# Side-chain chemistry of a minibinder against an Actinocorallia NUDIX protein

The target is a NUDIX domain-containing protein from Actinocorallia.

Target sequence: MEFPRGVEVIVSALIVSPDDEVLLIRQPKWGDLWTPPGGHVEPGEKLAAAALREAEEETGLAELTLERLVHWGELIDPDGRTRPVHFVFFDFVLRARDKALRLDASEVAEARWVPFGELARYEIAEDFRVSIEKYLRSLTGRSSDDAVGE

Starting minibinder: MSRAERIFEAMREVAREIFPDLSEEEIENIVYDPEEGSFLLLDEDGNEIARFLAYLVRTPSGRTWVFFFKVRSNGLLGKPLNRFYVIPLSR

The two are predicted to dock like this:
């Protein structure tokens, strides 16, 4: 098995709104699952800059702020791709102050702001589901006062 | 309604959605395990159907949610079972 583009570095943006929503998109090039905005890191580009750039380019969101890296890993030759791929990916949490979308229709077929309580109703790409879980978990247990049954 | 009661009702809501075949007796018999910080769902024979860790989540918006995370057994893999449910606690 050969990987014609070698190891490819991918970033994704878990975008959270002021109303406790996550932005989910569907992109034709990544299949029918709900995914985060994201794409390749360009030569000379830092990971965080790539995440902000890809999010802005695909969604038109203004004044996104980067909060932190939440998840990373590898995808090696996953099913359903037109070519063998070896991705090293990094997922960042971004905060949106303004929810107004101006989608890049050449890349994004659909986008939805999904409240945290409705996420279970969506078929979300597994790596993105993991990122959302890690984010929500990071908001729990940071104070002993937040534990259930105190 | 107390916070504990609201969290129990949220767990019952999740259980009804995930396991529509549970009886109301099984729903009412959901138990909380304080040593593990988890809720146990049992069938009528007392077998464990599911276990959920439960955590309070305070988001930057100032809202409080309860996060239920389905727990896998040690060393055992099932169907994709790691699903989370987030239920609002604020009004």
């Amino acid at each position: 098995m050969e990987f014609p583009r070698g190891v490819e570095v991918i970033v994704s943006a878990l975008i959270v709104s002021p109303d406790d929503e996550v932005l989910l998109i569907r992109q034709p090039k990544w299949g029918d699952l709900w995914t985060p905005p994201g794409g390749h890191v360009e030569p000379g580009e830092k990971l965080a800059a790539a995440a902000l750039r890809e999010a802005e380019e695909e969604t038109g969101l203004a004044e996104l702020t980067l909060e932190r890296l939440v998840h990373w890993g590898e995808l090696i030759d996953p099913d359903g791709r037109t070519r063998p791929v070896h991705f090293v990916f990094f997922d960042f949490v971004l905060r949106a102050r303004d929810k107004a979308l101006r989608l890049d229709a050449s890349e994004v077929a659909e986008a939805r702001w999904v409240p945290f309580g409705e996420l279970a109703r969506y078929e979300i790409a597994e790596d993105f589901r993991v990122s959302i879980e890690k984010y929500l978990r990071s908001l729990t247990g940071r104070s002993s006062d937040d534990a259930v049954g105190e | 309604m107390s916070r504990a009661e609201r969290i129990f009702e949220a767990m019952r809501e999740v259980a009804r959605e995930i396991f529509p075949d549970l009886s109301e007796e099984e729903i009412e018999n959901i138990v909380y395990d304080p040593e593990e910080g988890s809720f146990l769902l049992l069938d009528e024979d007392g077998n464990e159907i599911a276990r959920f860790l439960a955590y309070l989540v305070r988001t930057p918006s100032g809202r409080t949610w309860v996060f239920f995370f389905k727990v896998r057994s040690n060393g055992l893999l099932g169907k994709p079972l790691n699903r989370f449910y987030v239920i609002p606690l604020s009004r």

All structures and binding effects described here are computed predictions, and none has been measured.

## Binder strands and target helices

Step 1 makes the replacements A54P and Y85R, and binding is expected to decrease relative to the starting design. On binder strand 3, Ala54 grazes target Val148, whereas Pro54 has no steady contact. Binder Tyr85 rests against target Ala120, which Arg85 only brushes, and the whole binder shifts. Proline lacks the backbone NH used in strand pairing, which may contribute. The starting design remains the template, the best design so far, on which the next step builds.

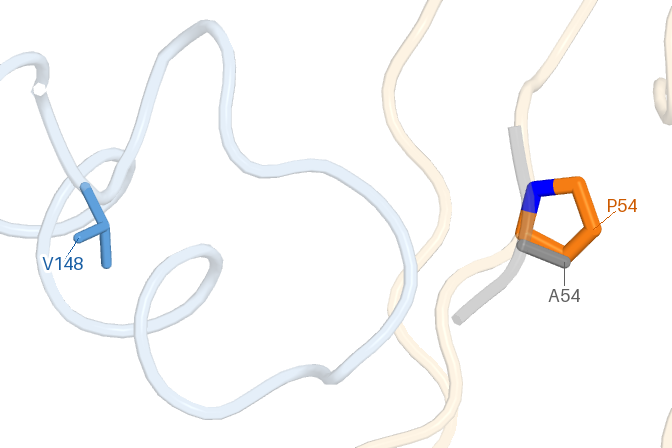
A54P beside target Val148, with the old side chain gray, the new one orange and the target's residues blue. Dashes in these pictures mark polar contacts in a single prediction; a bond that most other predictions lack is treated as absent in the text.

In step 2, the form carrying R6E and F69K is predicted to perform far better than the template. Binder Phe69, on strand 4, lies against the charged helix residues Glu133 and Arg137 of the target. Lys69 still lies against Glu133 and adds a salt bridge to it, while binder Tyr55 gains packing and a hydrogen bond with Arg137, and binder Val57 reaches target Leu136. Charge pairing is a plausible explanation, although R6E, with no steady contact before or after, could act indirectly. Both replacements enter the template.

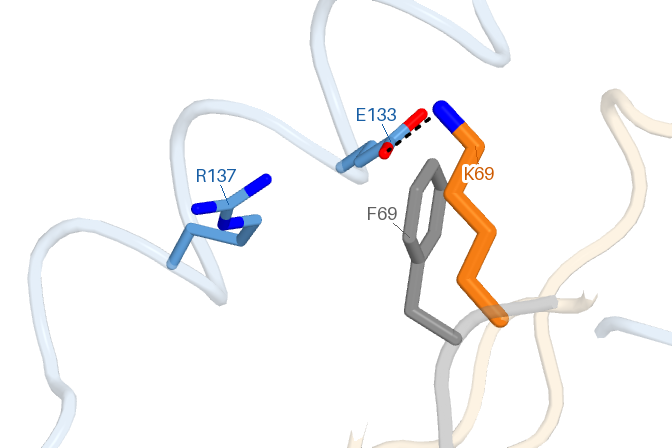
F69K with target Glu133 and Arg137.

Step 3 introduces K70P and V86L, which in silico should leave affinity about the same. Binder position 70 makes no lasting contact in either form. On strand 5, the longer Leu86 keeps valine's contact with target Phe116 and extends to target Leu136. The added hydrophobic contact may be worth little, or the strand proline may cancel its benefit. Neither replacement is kept.

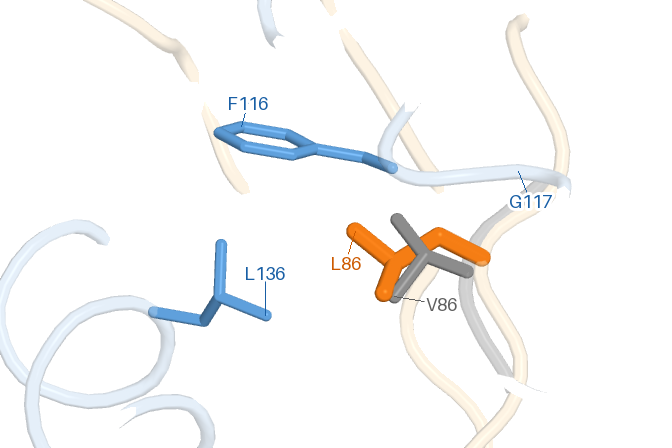
V86L with target Phe116, Gly117 and Leu136.

Step 4 puts Y55M and P60R on the binder; predicted affinity roughly matches that of the template, which is retained. Binder Met55 preserves the packing against target Arg137 and Thr140 but loses tyrosine's hydrogen bond to Arg137. Binder Arg60 touches target Arg95, as the loop proline does, while bringing like charges together. The interface appears to tolerate this pair of changes.

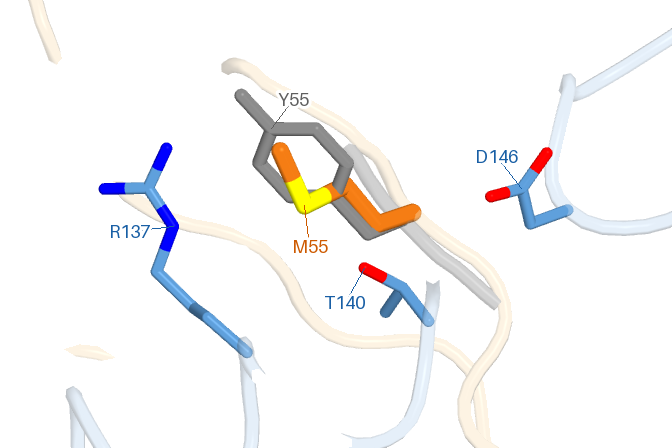
Y55M with target Arg137, Thr140 and Asp146.

Step 5 examines R63I with K69R, and the computed result is a large loss of binding relative to the template. Binder position 63 stays on the fringe of target Asp20. Binder Arg69 keeps the salt bridge to target Glu133 but loses lysine's packing there, and binder Ile7 parts from target Val148. The fit of the side chain at 69 may matter as well as its charge, though R63I could share the responsibility.

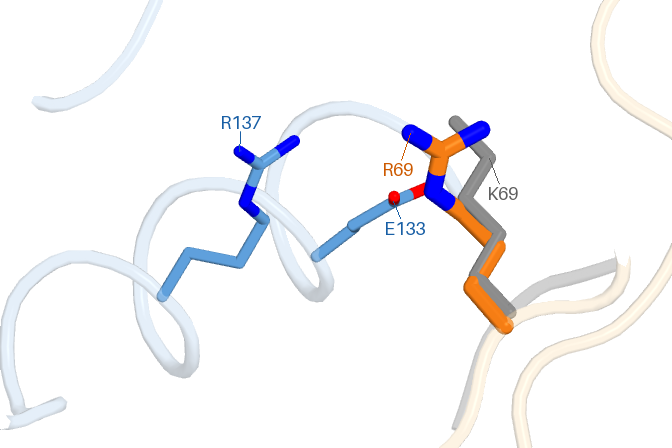
K69R with target Glu133 and Arg137.

With P60D and K69Y in step 6, binding is expected to fall far below that of the template. Binder Asp60 trades proline's packing for salt bridges to target Arg95 and Arg142. Binder Tyr69 still touches target Glu133 but cannot pair with its charge. The result fits a preference for lysine at 69, and shows that new salt bridges need not improve a design overall.

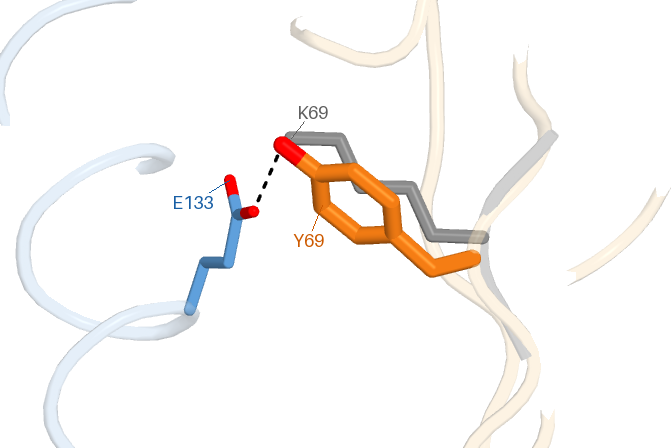
K69Y with target Glu133.

## Binder strands 3 and 4 and the loop between them

In step 7, the form with A4G, L56F, P60S and Y85R is predicted to perform worse than the template. Binder Gly4 loses alanine's faint contact with the target's C-terminal tail, and Phe56 no longer skims target Asp146 and Ala147 as leucine does. Binder Ser60 only grazes target Arg95, while Arg85 keeps the contact with target Ala120. Several small losses of packing may add up.

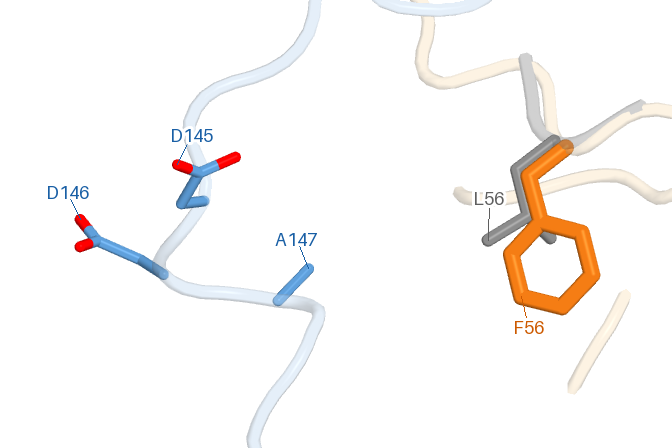
L56F with target Asp145, Asp146 and Ala147.

Step 8 combines Y32H, F39L, T59I and F67P, which in silico should lower affinity sharply. The variant cannot be placed reliably on the target, so only the old contacts offer clues. In the template, Tyr32 and Phe39 lie against target Val148, Thr59 hydrogen-bonds to target Asp20, and Phe67 covers target Glu133, Leu136 and Arg137. Isoleucine lacks threonine's hydroxyl, and proline removes the aromatic ring and may distort strand 4. Any of these changes could contribute.

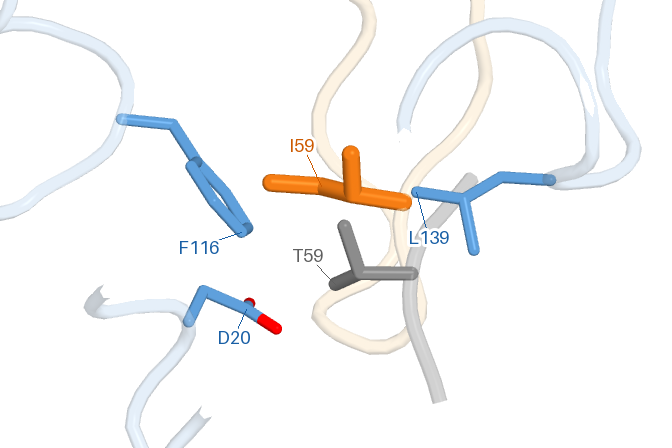
T59I with target Asp20, Phe116 and Leu139.

Step 9 places L56H, S61D, R63K and F67H on the binder; modelled affinity is greatly decreased relative to the template. No dependable binding arrangement emerges. Binder Leu56 and Arg63 make only marginal contacts in the template, but Ser61 hydrogen-bonds to target Asp20, which an aspartate would probably repel. Binder His67 would also offer target Leu136 a smaller, more polar ring than phenylalanine does.

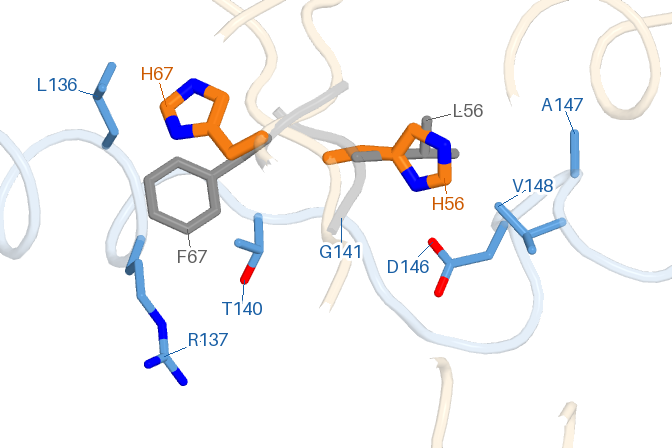
L56H and F67H laid onto the template's pose, with target Leu136, Arg137, Thr140 and Asp146 among the residues drawn.

Step 10 examines R58F with P60A, and the prediction is a large loss against the template. Binder Arg58 shares a backbone-to-backbone hydrogen bond with target Leu139, whereas Phe58 instead leans on target Phe116. Binder Ala60 loses proline's contact with target Arg95, and binder Ile7, Val57 and Thr59 also lose packing. Since phenylalanine has the same backbone groups as arginine, the missing bond suggests that strand 3 sits differently.

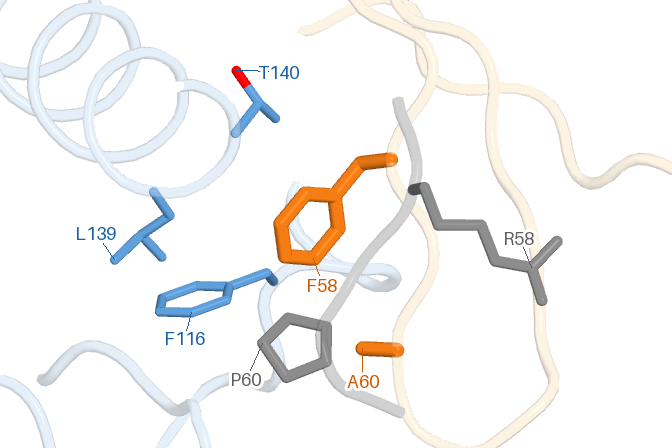
R58F and P60A with target Phe116, Leu139 and Thr140, the old binder laid onto the new pose.

Once P60V and R83K are made in step 11, binding is expected to drop steeply from the template's level. Binder Val60 still meets target Arg95, and binder Lys83 keeps arginine's hydrogen bond to the backbone of target Ala120. The contacts do not explain this result.

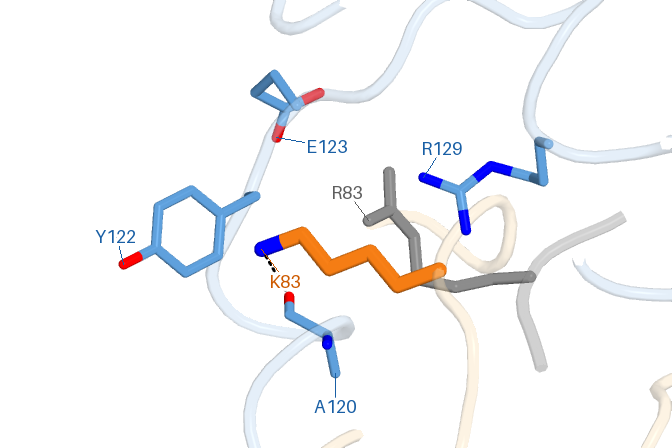
R83K with target Ala120, Tyr122, Glu123 and Arg129.

In step 12, the form bearing R63A and F67P is predicted to perform far worse than the template. Its position on the target is uncertain. Binder Arg63 only brushes target Asp19 and Asp20 in the template, so the likelier cause is the exchange of Phe67, which lies on a target helix, for a residue ill suited to a strand. However, every variant altered at 63 also fares badly, so a role for that arginine cannot be excluded.

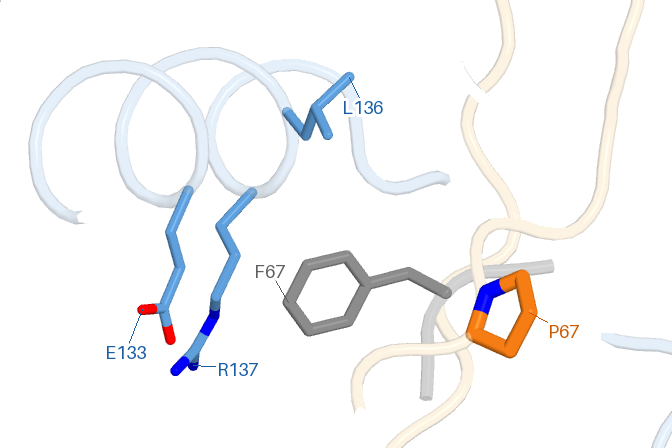
F67P laid onto the template's pose, with target Glu133, Leu136 and Arg137.

## The surface around target Phe116 and Leu136

Step 13 brings together F8Y, V71I, L81E and V86L, which in silico should raise affinity above the template's. Binder positions 8, 71 and 81 have no steady target contact before or after. Binder Leu86 again spans target Phe116 and Leu136, and binder Trp65 gains contact with target Gly117, although binder Tyr55 loses its hydrogen bond to target Arg137. Fuller hydrophobic packing may help, but V86L gives no net gain alongside K70P in step 3. Either that proline masks a benefit or the other replacements contribute here. All four enter the template.

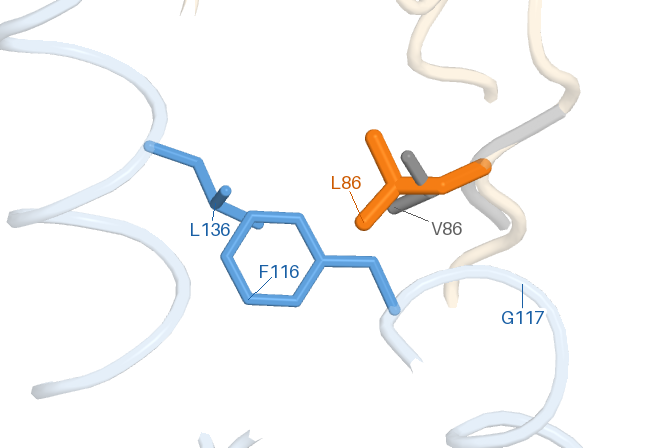
V86L beside target Phe116, Gly117 and Leu136.

Step 14 puts K69W, R83Y, F84V and Y85V on the binder; predicted affinity falls far below that of the new template. No reliable complex is obtained. The replacements remove the charges that pair binder Lys69 with target Glu133 and binder Arg83 with target Glu123. Valine is also probably too small to stand in for binder Phe84, which nestles among target Leu119, Arg129, Ile132, Glu133 and Leu136, and it offers target Ala120 less surface than binder Tyr85 does.

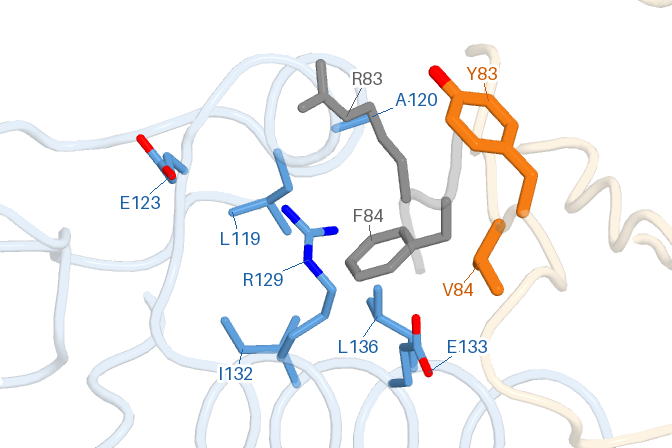
F84V and R83Y with target Leu119, Ala120, Glu123, Arg129, Ile132, Glu133 and Leu136.

Step 15 examines Y55H with P60I, and the computed result is a loss relative to the template. Binder Ile60 maintains the contact with target Arg95, but binder His55 only skims target Arg137 and Thr140, where tyrosine sits snugly. Methionine keeps that packing in step 4 with little net change, suggesting that reach and nonpolar surface matter more at 55 than a ring does.

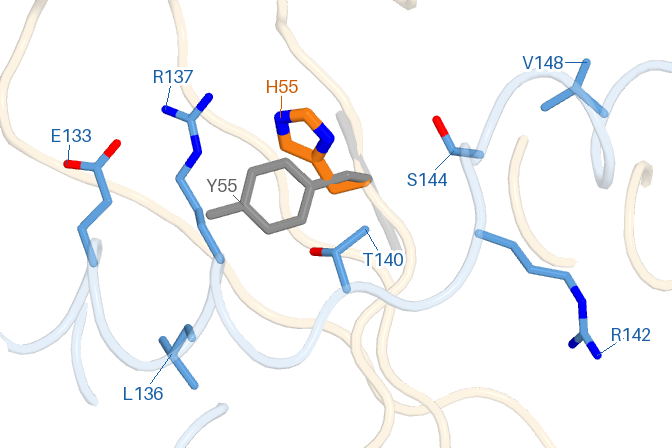
Y55H with nearby target residues, including Arg137, Thr140 and Ser144.

With A54V, V57N, T59E and F84K in step 16, binding is expected to decrease greatly relative to the template. The variant has no trustworthy placement. In the template, Ala54 makes no steady contact, while Val57 rests on target Leu136 and Leu139. Binder Asn57 and Lys84 would bring polar groups to largely hydrophobic sites, and Glu59 would replace threonine's hydrogen bond to target Asp20 with a like charge. These probable penalties cannot be separated.

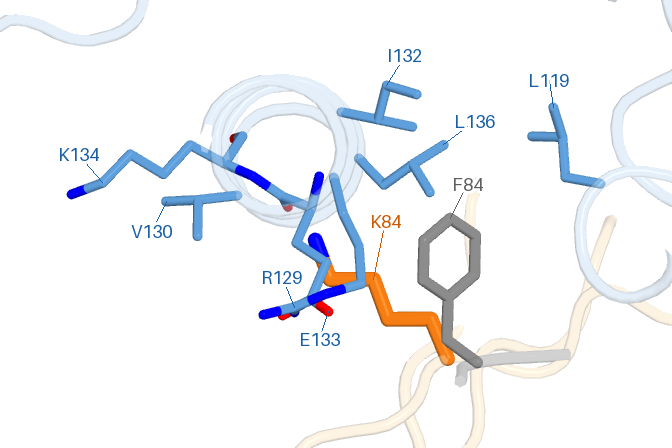
F84K laid onto the template's pose, with target residues including Leu119, Arg129, Ile132, Glu133 and Leu136.

## The whole interface

The best design is that of step 13, which carries R6E, F8Y, F69K, V71I, L81E and V86L. It is predicted to bind far better than the starting design, and its interface is modelled with confidence.

Final sequence: MSRAEEIYEAMREVAREIFPDLSEEEIENIVYDPEEGSFLLLDEDGNEIARFLAYLVRTPSGRTWVFFKKIRSNGLLGKPENRFYLIPLSR

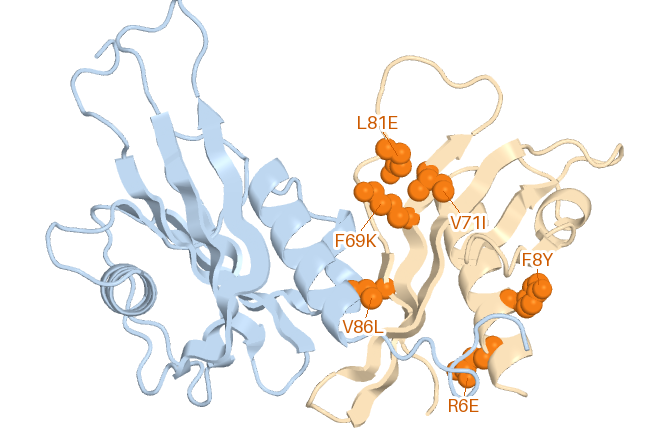
The final complex, with the target pale blue, the binder pale orange and the side chains that differ from the start as orange spheres.

The predictions favor a binder that covers the target's helical surface around Phe116 and Leu136 with hydrophobic side chains: aromatic rings at 65, 67 and 84, valine at 57 and probably leucine at 86. Beside this patch they favor lysine at binder position 69, which both lies against target Glu133 and pairs with its charge, and tyrosine or methionine at 55 to reach target Arg137 and Thr140. The favored binder also keeps Thr59 and Ser61 hydrogen-bonded to target Asp20, Pro60 against target Arg95, the Arg58 backbone bonded to target Leu139, and Arg83 paired with target Glu123. Its Ile7, Tyr32 and Phe39 gather around target Val148.

The predictions disfavor proline at binder strand positions 54 and 67, acidic residues facing target Asp20, and smaller or polar residues on the hydrophobic patch. Even conservative exchanges between lysine and arginine at binder positions 69 and 83 accompany large predicted losses. Because every step changes several residues, each preference for a single position remains an inference.